The target is a DUF4352 domain-containing protein from Mucilaginibacter.

Target sequence: MKASFLITLLAACLLACNSPQNATTTPDEVNGPPFQKISFKGGLKGIKCTHMADKYDEWRGQYKVQAMIVHTGHRRYKYMQLNASYLNASGKEVAQSVGGPGYELMPGDSALIETGWLFTSKDSLPNKVVLTVSNF

Starting minibinder sequence: RREDYDSPFIRGATYIGEDGPYLLYRKRDGDRSYLRVYDPDEDGASIIPVPYDASDDEVADSFRAMRARFQ

Predicted complex (target, then binder):
């Protein structure tokens, strides 16, 4: 069940490894799954997420999340939206953000979608991020 | 003016001002109130809870002060 995310991420690291053998530089296989802080709960039929990452933009003071969204279904979603919910240590939502691909994501296509919580202190980053998708 | 943007991220929200590239909108939902910080270049928004009874000017000024900390 959840093992498919972990196995897929680990397998992608192993399968995509062009680097020789420097074990200390293998990006994700030692540090565990990148999904522990960020989870994808879906929300639209046929819409999957194959990769999630975060970054902190110190210049803008913005905590950002990225998701590779893949349309494996058949439905047309004209106004697809990625929603992020940012939770603190108590599990309370302290902010939200939304973003989209800016175009209709057709069946068979994928898009890297980024959204972010503006002006977040580096010392006050969220403890958990929950991603969903919706269509308007 | 700025209300001419047609984006689902600001639909149903009221324009209350701007600061640099960011357009500021407010949306009340039941007994909750949110500032939507819309970035038209990225077509995305941050949604920040704000006090229900704060005036629109207080909300916008609070965002401007917060953004100024990072410049």
């Amino acid at each position: 069940m959840k093992a498919s995310f972990l196995i897929t991420l680990l397998a992608a690291c192993l399968l995509a490894c062009n680097s020789p053998q420097n074990a200390t530089t293998t990006p994700d296989e030692v540090n565990g799954p990148p999904f522990q802080k960020i989870s994808f709960k879906g929300g639209l039929k046929g819409i999957k997420c194959t990769h999630m990452a975060d970054k902190y933009d110190e210049w803008r003071g913005q905590y950002k999340v990225q998701a590779m969204i893949v349309h494996t279904g058949h439905r047309r979603y004209k106004y697809m939206q990625l929603n992020a919910s940012y939770l603190n240590a108590s599990g309370k939502e302290v902010a939200q953000s939304v973003g989209g691909p800016g175009y209709e994501l057709m069946p068979g296509d994928s898009a890297l979608i980024e959204t972010g919580w503006l002006f977040t202190s580096k010392d006050s980053l969220p403890n958990k991020v929950v991603l969903t998708v919706s269509n308007f | 003016r700025r209300e001419d943007y047609d984006s689902p991220f600001i639909r149903g929200a009221t324009y209350i001002g701007e600061d640099g590239p960011y357009l500021l909108y407010r949306k009340r939902d039941g007994d909750r109130s949110y500032l939507r910080v819309y970035d038209p270049d990225e077509d995305g928004a941050s949604i920040i809870p704000v006090p229900y009874d704060a005036s629109d000017d207080e909300v916008a000024d609070s965002f401007r002060a917060m953004r100024a900390r990072f410049q």

All structures and binding outcomes described here are computed predictions, not experimental measurements.

## Variant 1: Pro49→Gln

Binder Pro49, in strand 4, makes only light contact with target Val94 and Ala95. With Pro49→Gln, predicted binding deteriorates relative to the starting sequence, which remains the working design. The variant cannot be placed reliably on the target. Because the original contact is slight, proline may matter more for restraining the binder's backbone than for packing.

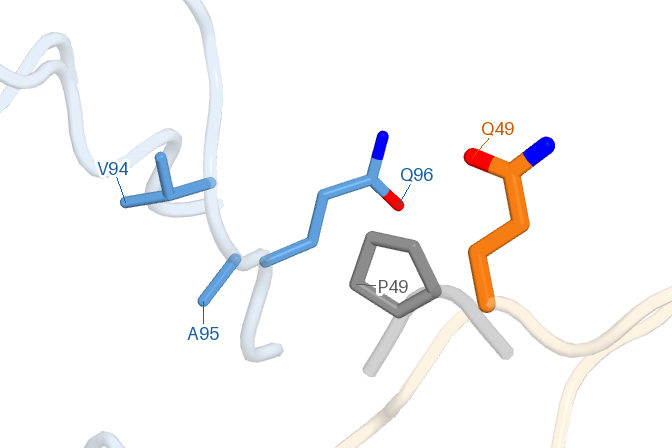
Pro49→Gln beside target Val94, Ala95 and Gln96, with the old side chain gray, the new one orange and target residues blue. These views use one predicted model apiece and draw its polar contacts as dashes; the text goes by what most predictions agree on, which may be fewer bonds.

## Variant 2: Arg11→Gln

Arg11, in a binder loop, grazes target Phe136. Here Arg11→Gln lowers predicted binding. No dependable bound arrangement emerges. The substitution removes a positive charge, but the marginal contact does not explain the loss.

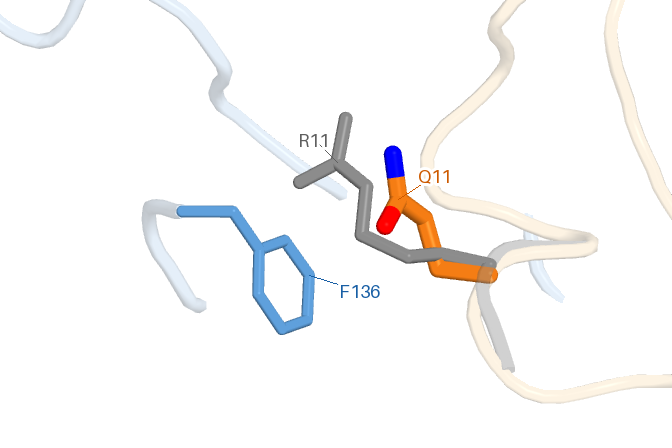
Arg11→Gln near target Phe136, with the variant laid onto the earlier design's pose.

## Variant 3: Arg67→Asn

Arg67, in binder helix 1, rests against target Phe119. In the computational screen, Arg67→Asn is predicted to weaken binding. The binder's placement becomes uncertain. Asparagine is shorter than arginine and less favorable in a helix, so it may compromise both the reach to the aromatic ring and the local fold.

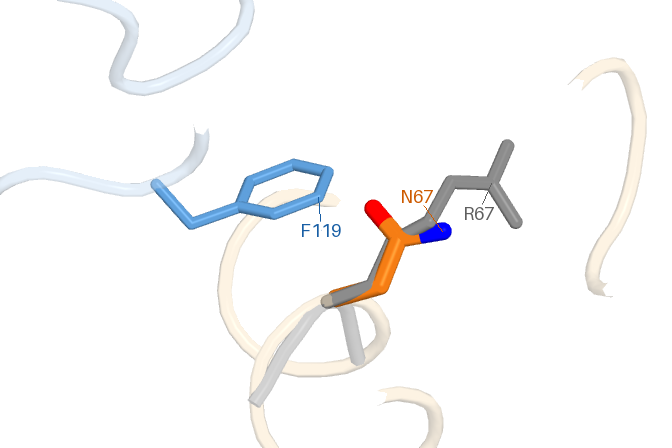
Arg67→Asn near target Phe119, with the variant laid onto the earlier design's pose.

## Variant 4: Phe9→Leu

Binder loop residue Phe9 lies against target Gln81, Val98 and Gly99. With Phe9→Leu, predicted binding holds about steady, and the substitution is not carried forward. Leucine keeps only the Val98 contact, suggesting that a smaller hydrophobic group can suffice in this version of the interface.

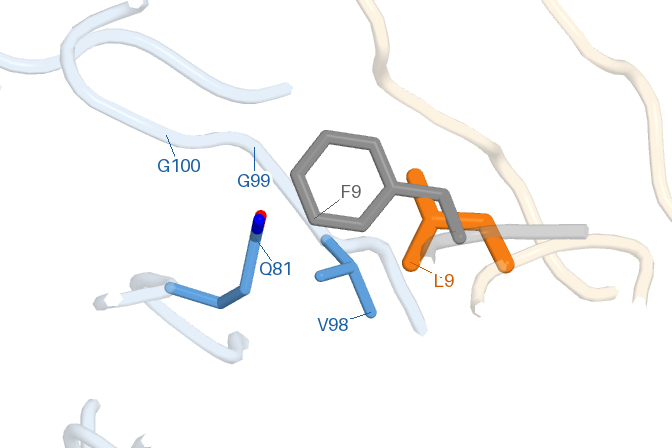
Phe9→Leu with target Gln81, Val98, Gly99 and Gly100.

## Variant 5: Val37→Arg

Val37, in binder strand 3, touches target Leu118. Here Val37→Arg lowers computed binding. The complex no longer has a well-defined geometry. A long, charged side chain is probably a poor replacement in a compact nonpolar contact, and valine's preference for strands is also lost.

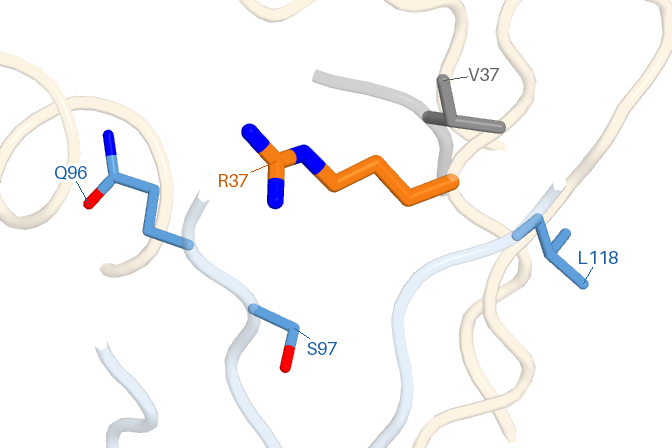
Val37→Arg with target Gln96, Ser97 and Leu118.

## Variant 6: Phe9→Gly

Phe9→Gly removes the binder side chain that covers target Gln81, Val98 and Gly99. The substitution is predicted to weaken binding. No reliable pose is obtained. Unlike leucine, glycine offers no hydrophobic side chain to this patch, and it may also loosen the loop.

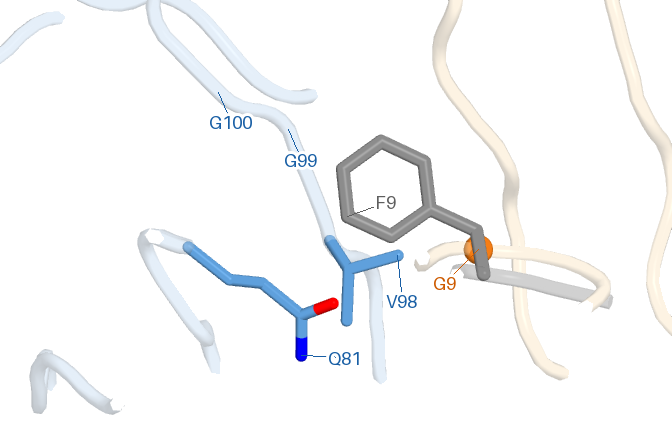
Phe9→Gly with target Gln81, Val98, Gly99 and Gly100.

## Variant 7: Ile47→Met

Ile47, in binder strand 4, shares a backbone hydrogen bond with target Gln96 and contacts both Gln96 and Val98. With Ile47→Met, predicted binding probably deteriorates, and the working design is unchanged. The variant's position on the target is too uncertain for its contacts to supply an explanation.

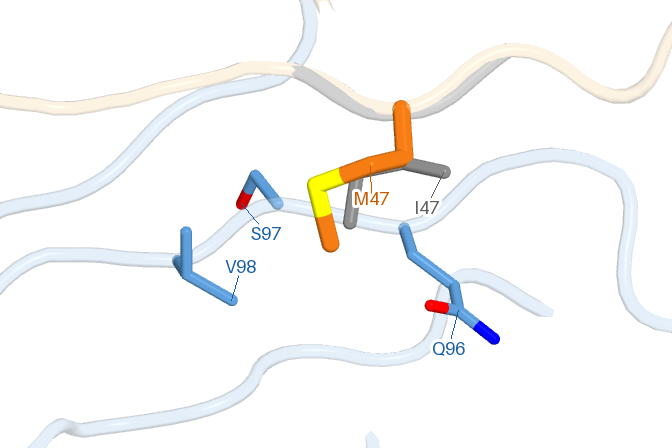
Ile47→Met with target Gln96, Ser97 and Val98.

## Variant 8: Gln71→Asn

Gln71, the binder's C-terminal residue, has no consistent contact with the target. Here Gln71→Asn raises predicted binding substantially, and the variant becomes the working design. Asn71 settles against target loop residue Trp59, and their backbones form a hydrogen bond. Since both side chains are amides, the shorter one may simply let the terminus approach closely enough to be anchored.

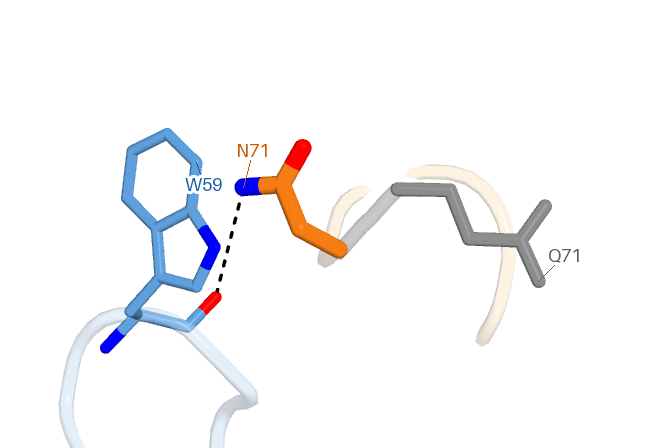
Gln71→Asn with target Trp59.

## Variant 9: Tyr22→Trp

In the working design, Tyr22 of binder strand 2 lies against target Leu118 and Phe119. Tyr22→Trp is predicted to weaken binding severely. The binder loses its well-defined placement. Tryptophan is still aromatic, but its larger ring system may not fit the available space, and it lacks tyrosine's hydroxyl group.

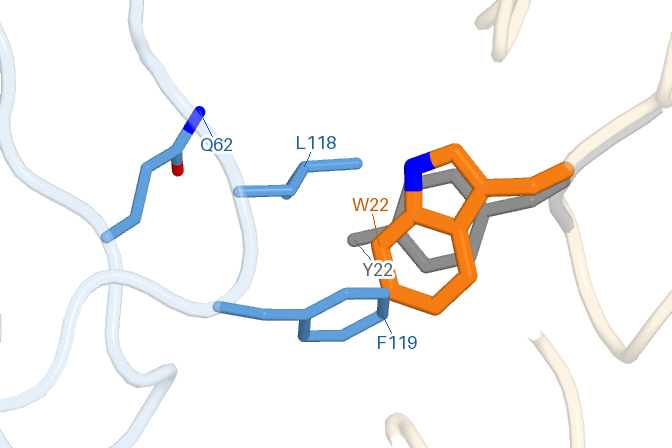
Tyr22→Trp with target Gln62, Leu118 and Phe119.

## Variant 10: Pro8→Gln

Binder loop residue Pro8 touches target Phe136. With Pro8→Gln, predicted binding improves greatly, and the substitution joins Asn71 in the working design. Gln8 hydrogen-bonds to the backbone of target Tyr79 and Met80 and rests against Tyr79. The gain plausibly comes from a flexible amide reaching polar groups that proline's ring cannot engage.

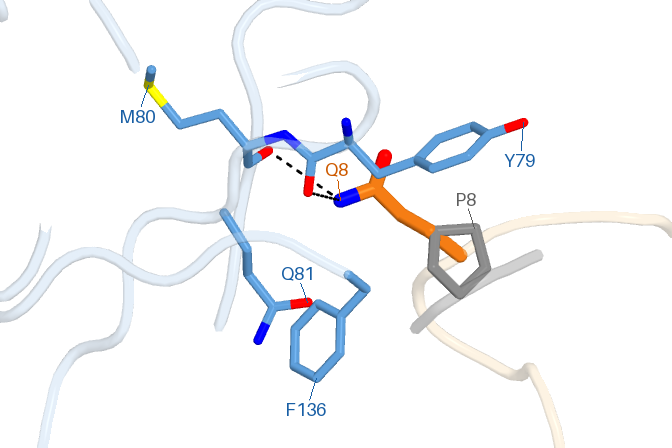
Pro8→Gln with target Tyr79, Met80, Gln81 and Phe136.

## Variant 11: Gly44→Asn

Gly44, in binder strand 4, only brushes target Val98 and Gly99. Here Gly44→Asn raises predicted binding and is added to the working design. Asn44 hydrogen-bonds to the backbone of target Glu114 and Thr115 and lies against Thr115 and Gly116.

Other contacts adjust. Binder Ala45 gains a backbone hydrogen bond with target Gly116, and binder Tyr22 exchanges a hydrogen bond to target Gln62 for contact with Trp117. Binder Asp43 loses its backbone bond to target Gly100 and its contact with Gly102, while binder Glu42 approaches the like-charged target Glu114. The new attachment along the target backbone apparently outweighs these costs.

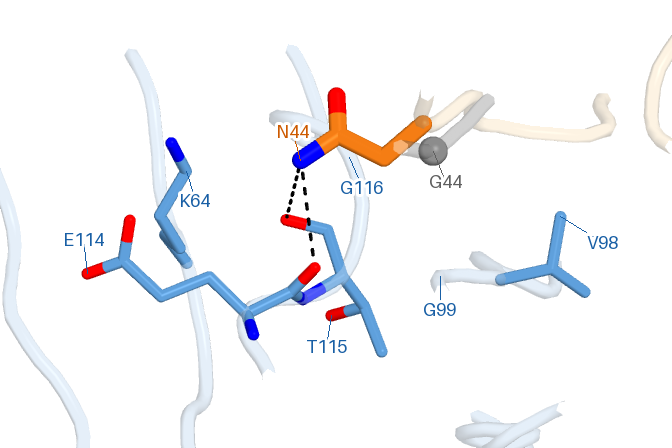
Gly44→Asn with target Lys64, Val98, Gly99, Glu114, Thr115 and Gly116.

## Variant 12: Phe70→Asn

Phe70, in the binder's terminal loop, contacts target Arg60, Gly61 and Ser121. In the computational screen, Phe70→Asn is predicted to weaken binding. Asn70 hydrogen-bonds to the backbone of target Phe119 and touches Thr120. Binder Tyr22 regains its bond to target Gln62, and binder Glu42 forms a salt bridge with target Lys64. Binder Asn71, however, loses its backbone bond to target Trp59 while gaining contact with Arg60. The phenyl ring may therefore help hold the terminus in position.

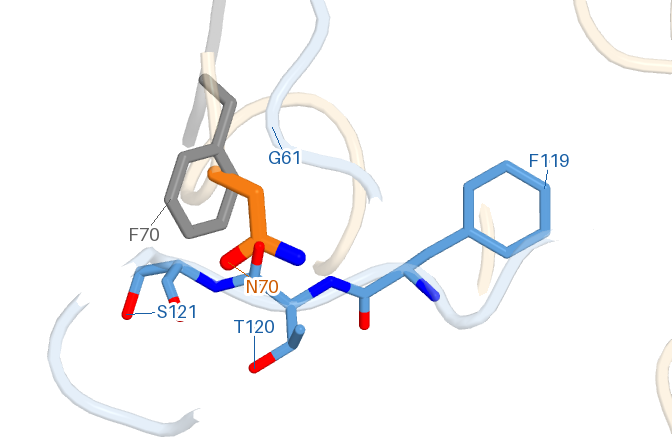
Phe70→Asn with target Gly61, Phe119, Thr120 and Ser121, the old binder laid onto the new pose.

## Variant 13: Phe63→Val

Phe63, in binder helix 1, sits against target Phe119. With Phe63→Val, predicted binding deteriorates sharply relative to the working design. Valine still reaches Phe119, but binder Tyr22, Val37 and Ser46 now engage target Leu118. Tyr22 loses contact with target Trp117, and binder Asn44 loses its hydrogen bond and packing with target Thr115. The large ring likely maintains a fit on which other parts of the interface depend.

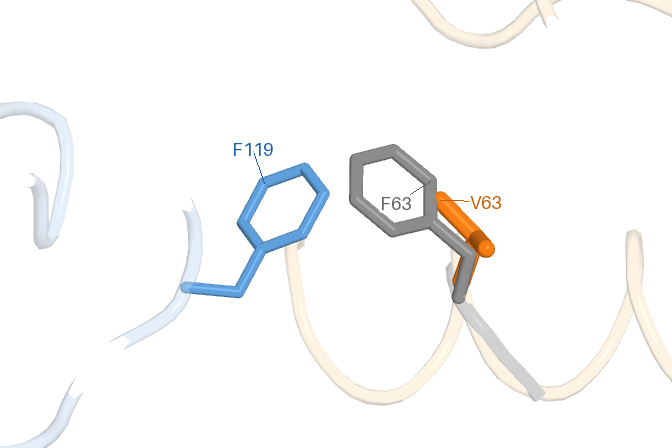
Phe63→Val with target Phe119, the old binder laid onto the new pose.

## Variant 14: Phe9→Tyr

Binder Phe9 still covers target Gln81, Val98 and Gly99. Here Phe9→Tyr keeps predicted binding about steady and is not adopted. Tyrosine preserves those contacts and adds a hydrogen bond to the backbone of target Gly100. That bond may only repay the cost of removing water from the hydroxyl group.

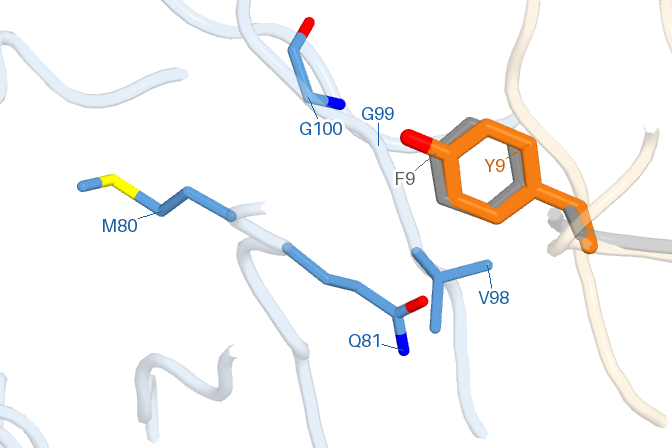
Phe9→Tyr with target Met80, Gln81, Val98, Gly99 and Gly100.

## Variant 15: Ile47→Tyr

Binder Ile47 pairs with the backbone of target Gln96 and touches Gln96 and Val98. Ile47→Tyr is predicted to leave binding essentially unchanged, so isoleucine stays. Tyrosine retains the backbone bond and the Val98 contact but loses the packing against Gln96, while binder Ser46 gains contact with target Ser97. The site appears to have room for a ring without benefiting from one.

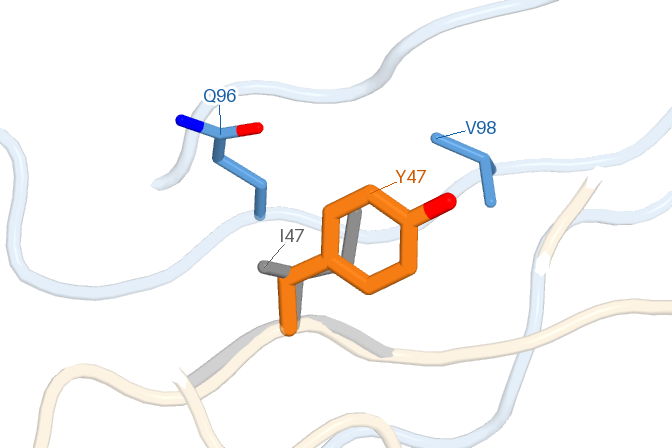
Ile47→Tyr with target Gln96 and Val98, the old binder laid onto the new pose.

## Variant 16: Ile47→Ser

Ile47→Ser places a small polar residue where the binder's isoleucine meets target Gln96 and Val98. Computed binding holds about steady, and the working design stays the same. Serine gives up the packing but keeps the backbone bond to Gln96, and binder Ser46 again contacts target Ser97. Backbone pairing thus seems more important here than side-chain size, although this leaves the probable loss with methionine in the starting design unexplained.

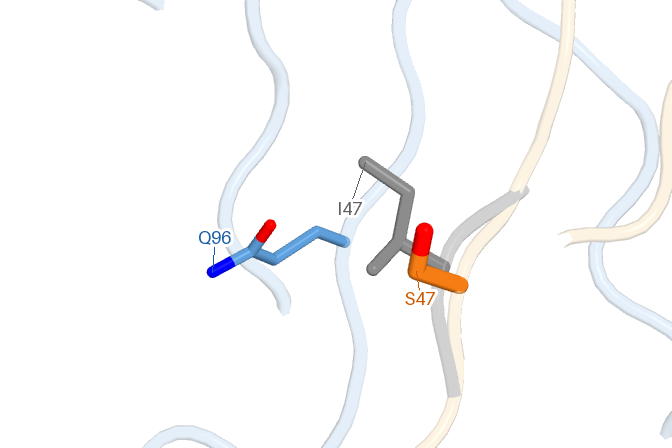
Ile47→Ser with target Gln96, the old binder laid onto the new pose.

## Variant 17: Ala45→Asn

Ala45, in binder strand 4, forms backbone hydrogen bonds with target Val98 and Gly116. Here Ala45→Asn lowers predicted binding substantially. Asn45 keeps the bond to Val98 but loses the one to Gly116, and a new salt bridge between binder Glu42 and target Lys64 does not compensate. The larger side chain probably prevents the strand from lying close to both target segments at once.

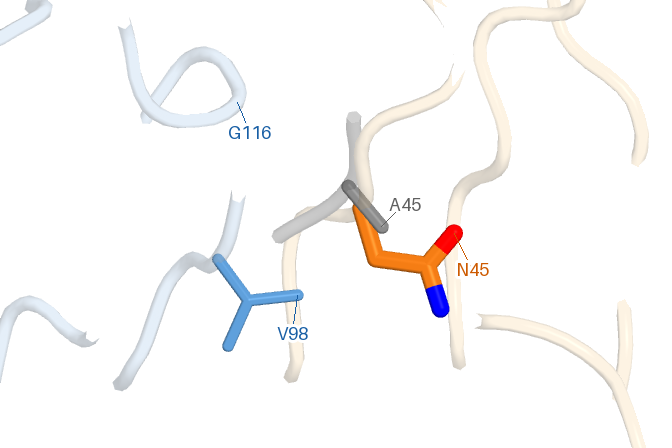
Ala45→Asn with target Val98 and Gly116.

## Variant 18: Phe9→Leu

Phe9→Leu again replaces the binder ring that contacts target Gln81, Val98 and Gly99, now in a design carrying Gln8, Asn44 and Asn71. The substitution is predicted to weaken binding. Leucine touches Gln81 and Val98 but not Gly99, and the binder shifts. Binder Gln8 meets target Phe136 and binder Pro51 meets the target's own Leu9, while binder Ala45 loses its backbone bond to target Gly116. The starting design lacks that bond, which may explain why it tolerates the same substitution.

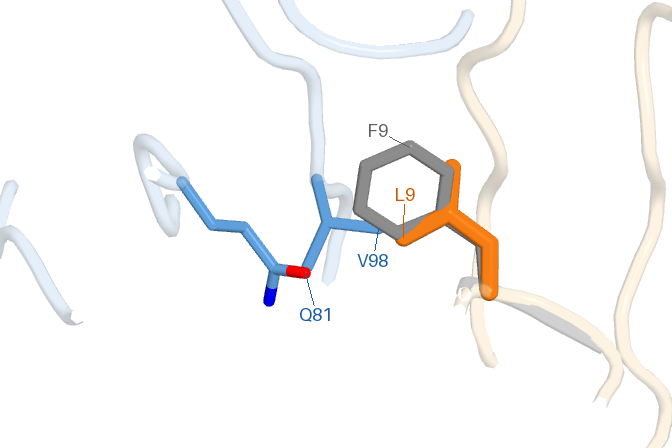
Phe9→Leu with target Gln81 and Val98, the old binder laid onto the new pose.

## Final design

The best design overall is variant 11, which combines Pro8→Gln, Gly44→Asn and Gln71→Asn. Its predicted binding is far better than that of the starting design, and its interface is modelled with confidence.

Final sequence: RREDYDSQFIRGATYIGEDGPYLLYRKRDGDRSYLRVYDPDEDNASIIPVPYDASDDEVADSFRAMRARFN

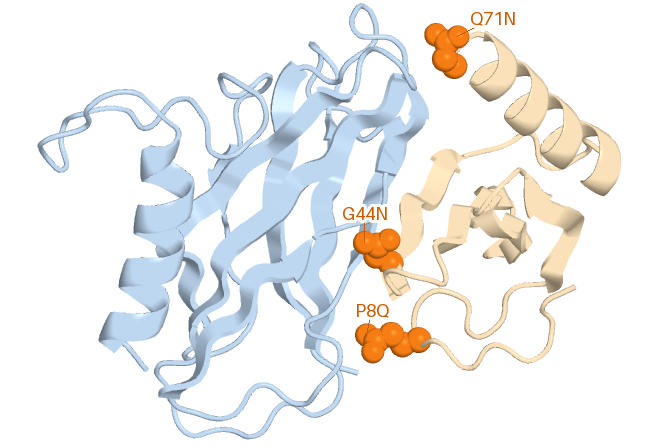
The final complex, with the target pale blue, the binder pale orange and the side chains that differ from the start as orange spheres.

## What the predictions favor

The predictions favor a binder whose strand 4 pairs closely with the target backbone, Ala45 with target Val98 and Gly116, and Ile47 with target Gln96. Position 45 appears to need a small side chain, whereas position 47 accepts isoleucine, tyrosine or serine in the final design.

They also favor well-fitted nonpolar packing. Binder Tyr22, Val37, Phe63, Met66 and Arg67 gather around target Phe119. Binder position 9 is best served by phenylalanine or tyrosine over target Gln81, Val98 and Gly99, and binder Phe70 supplies a ring against target Arg60, Gly61 and Ser121.

The predicted gains come from amide residues that add hydrogen bonds around this core. Binder Asn44 engages the backbone of target Glu114 and Thr115, and binder Asn71 pairs through its own backbone with target Trp59. Binder Gln8 bonds to target Gln81 in the final model, rather than to its earlier partners Tyr79 and Met80.

The predictions argue against shrinking the binder's rings at positions 9, 63 and 70, enlarging Tyr22 or Ala45, placing arginine at position 37, or exchanging Arg11, Pro49 or Arg67 for the amides tried. New polar contacts are favored only when the aromatic packing and the backbone bonds of binder positions 45, 47 and 71 are preserved.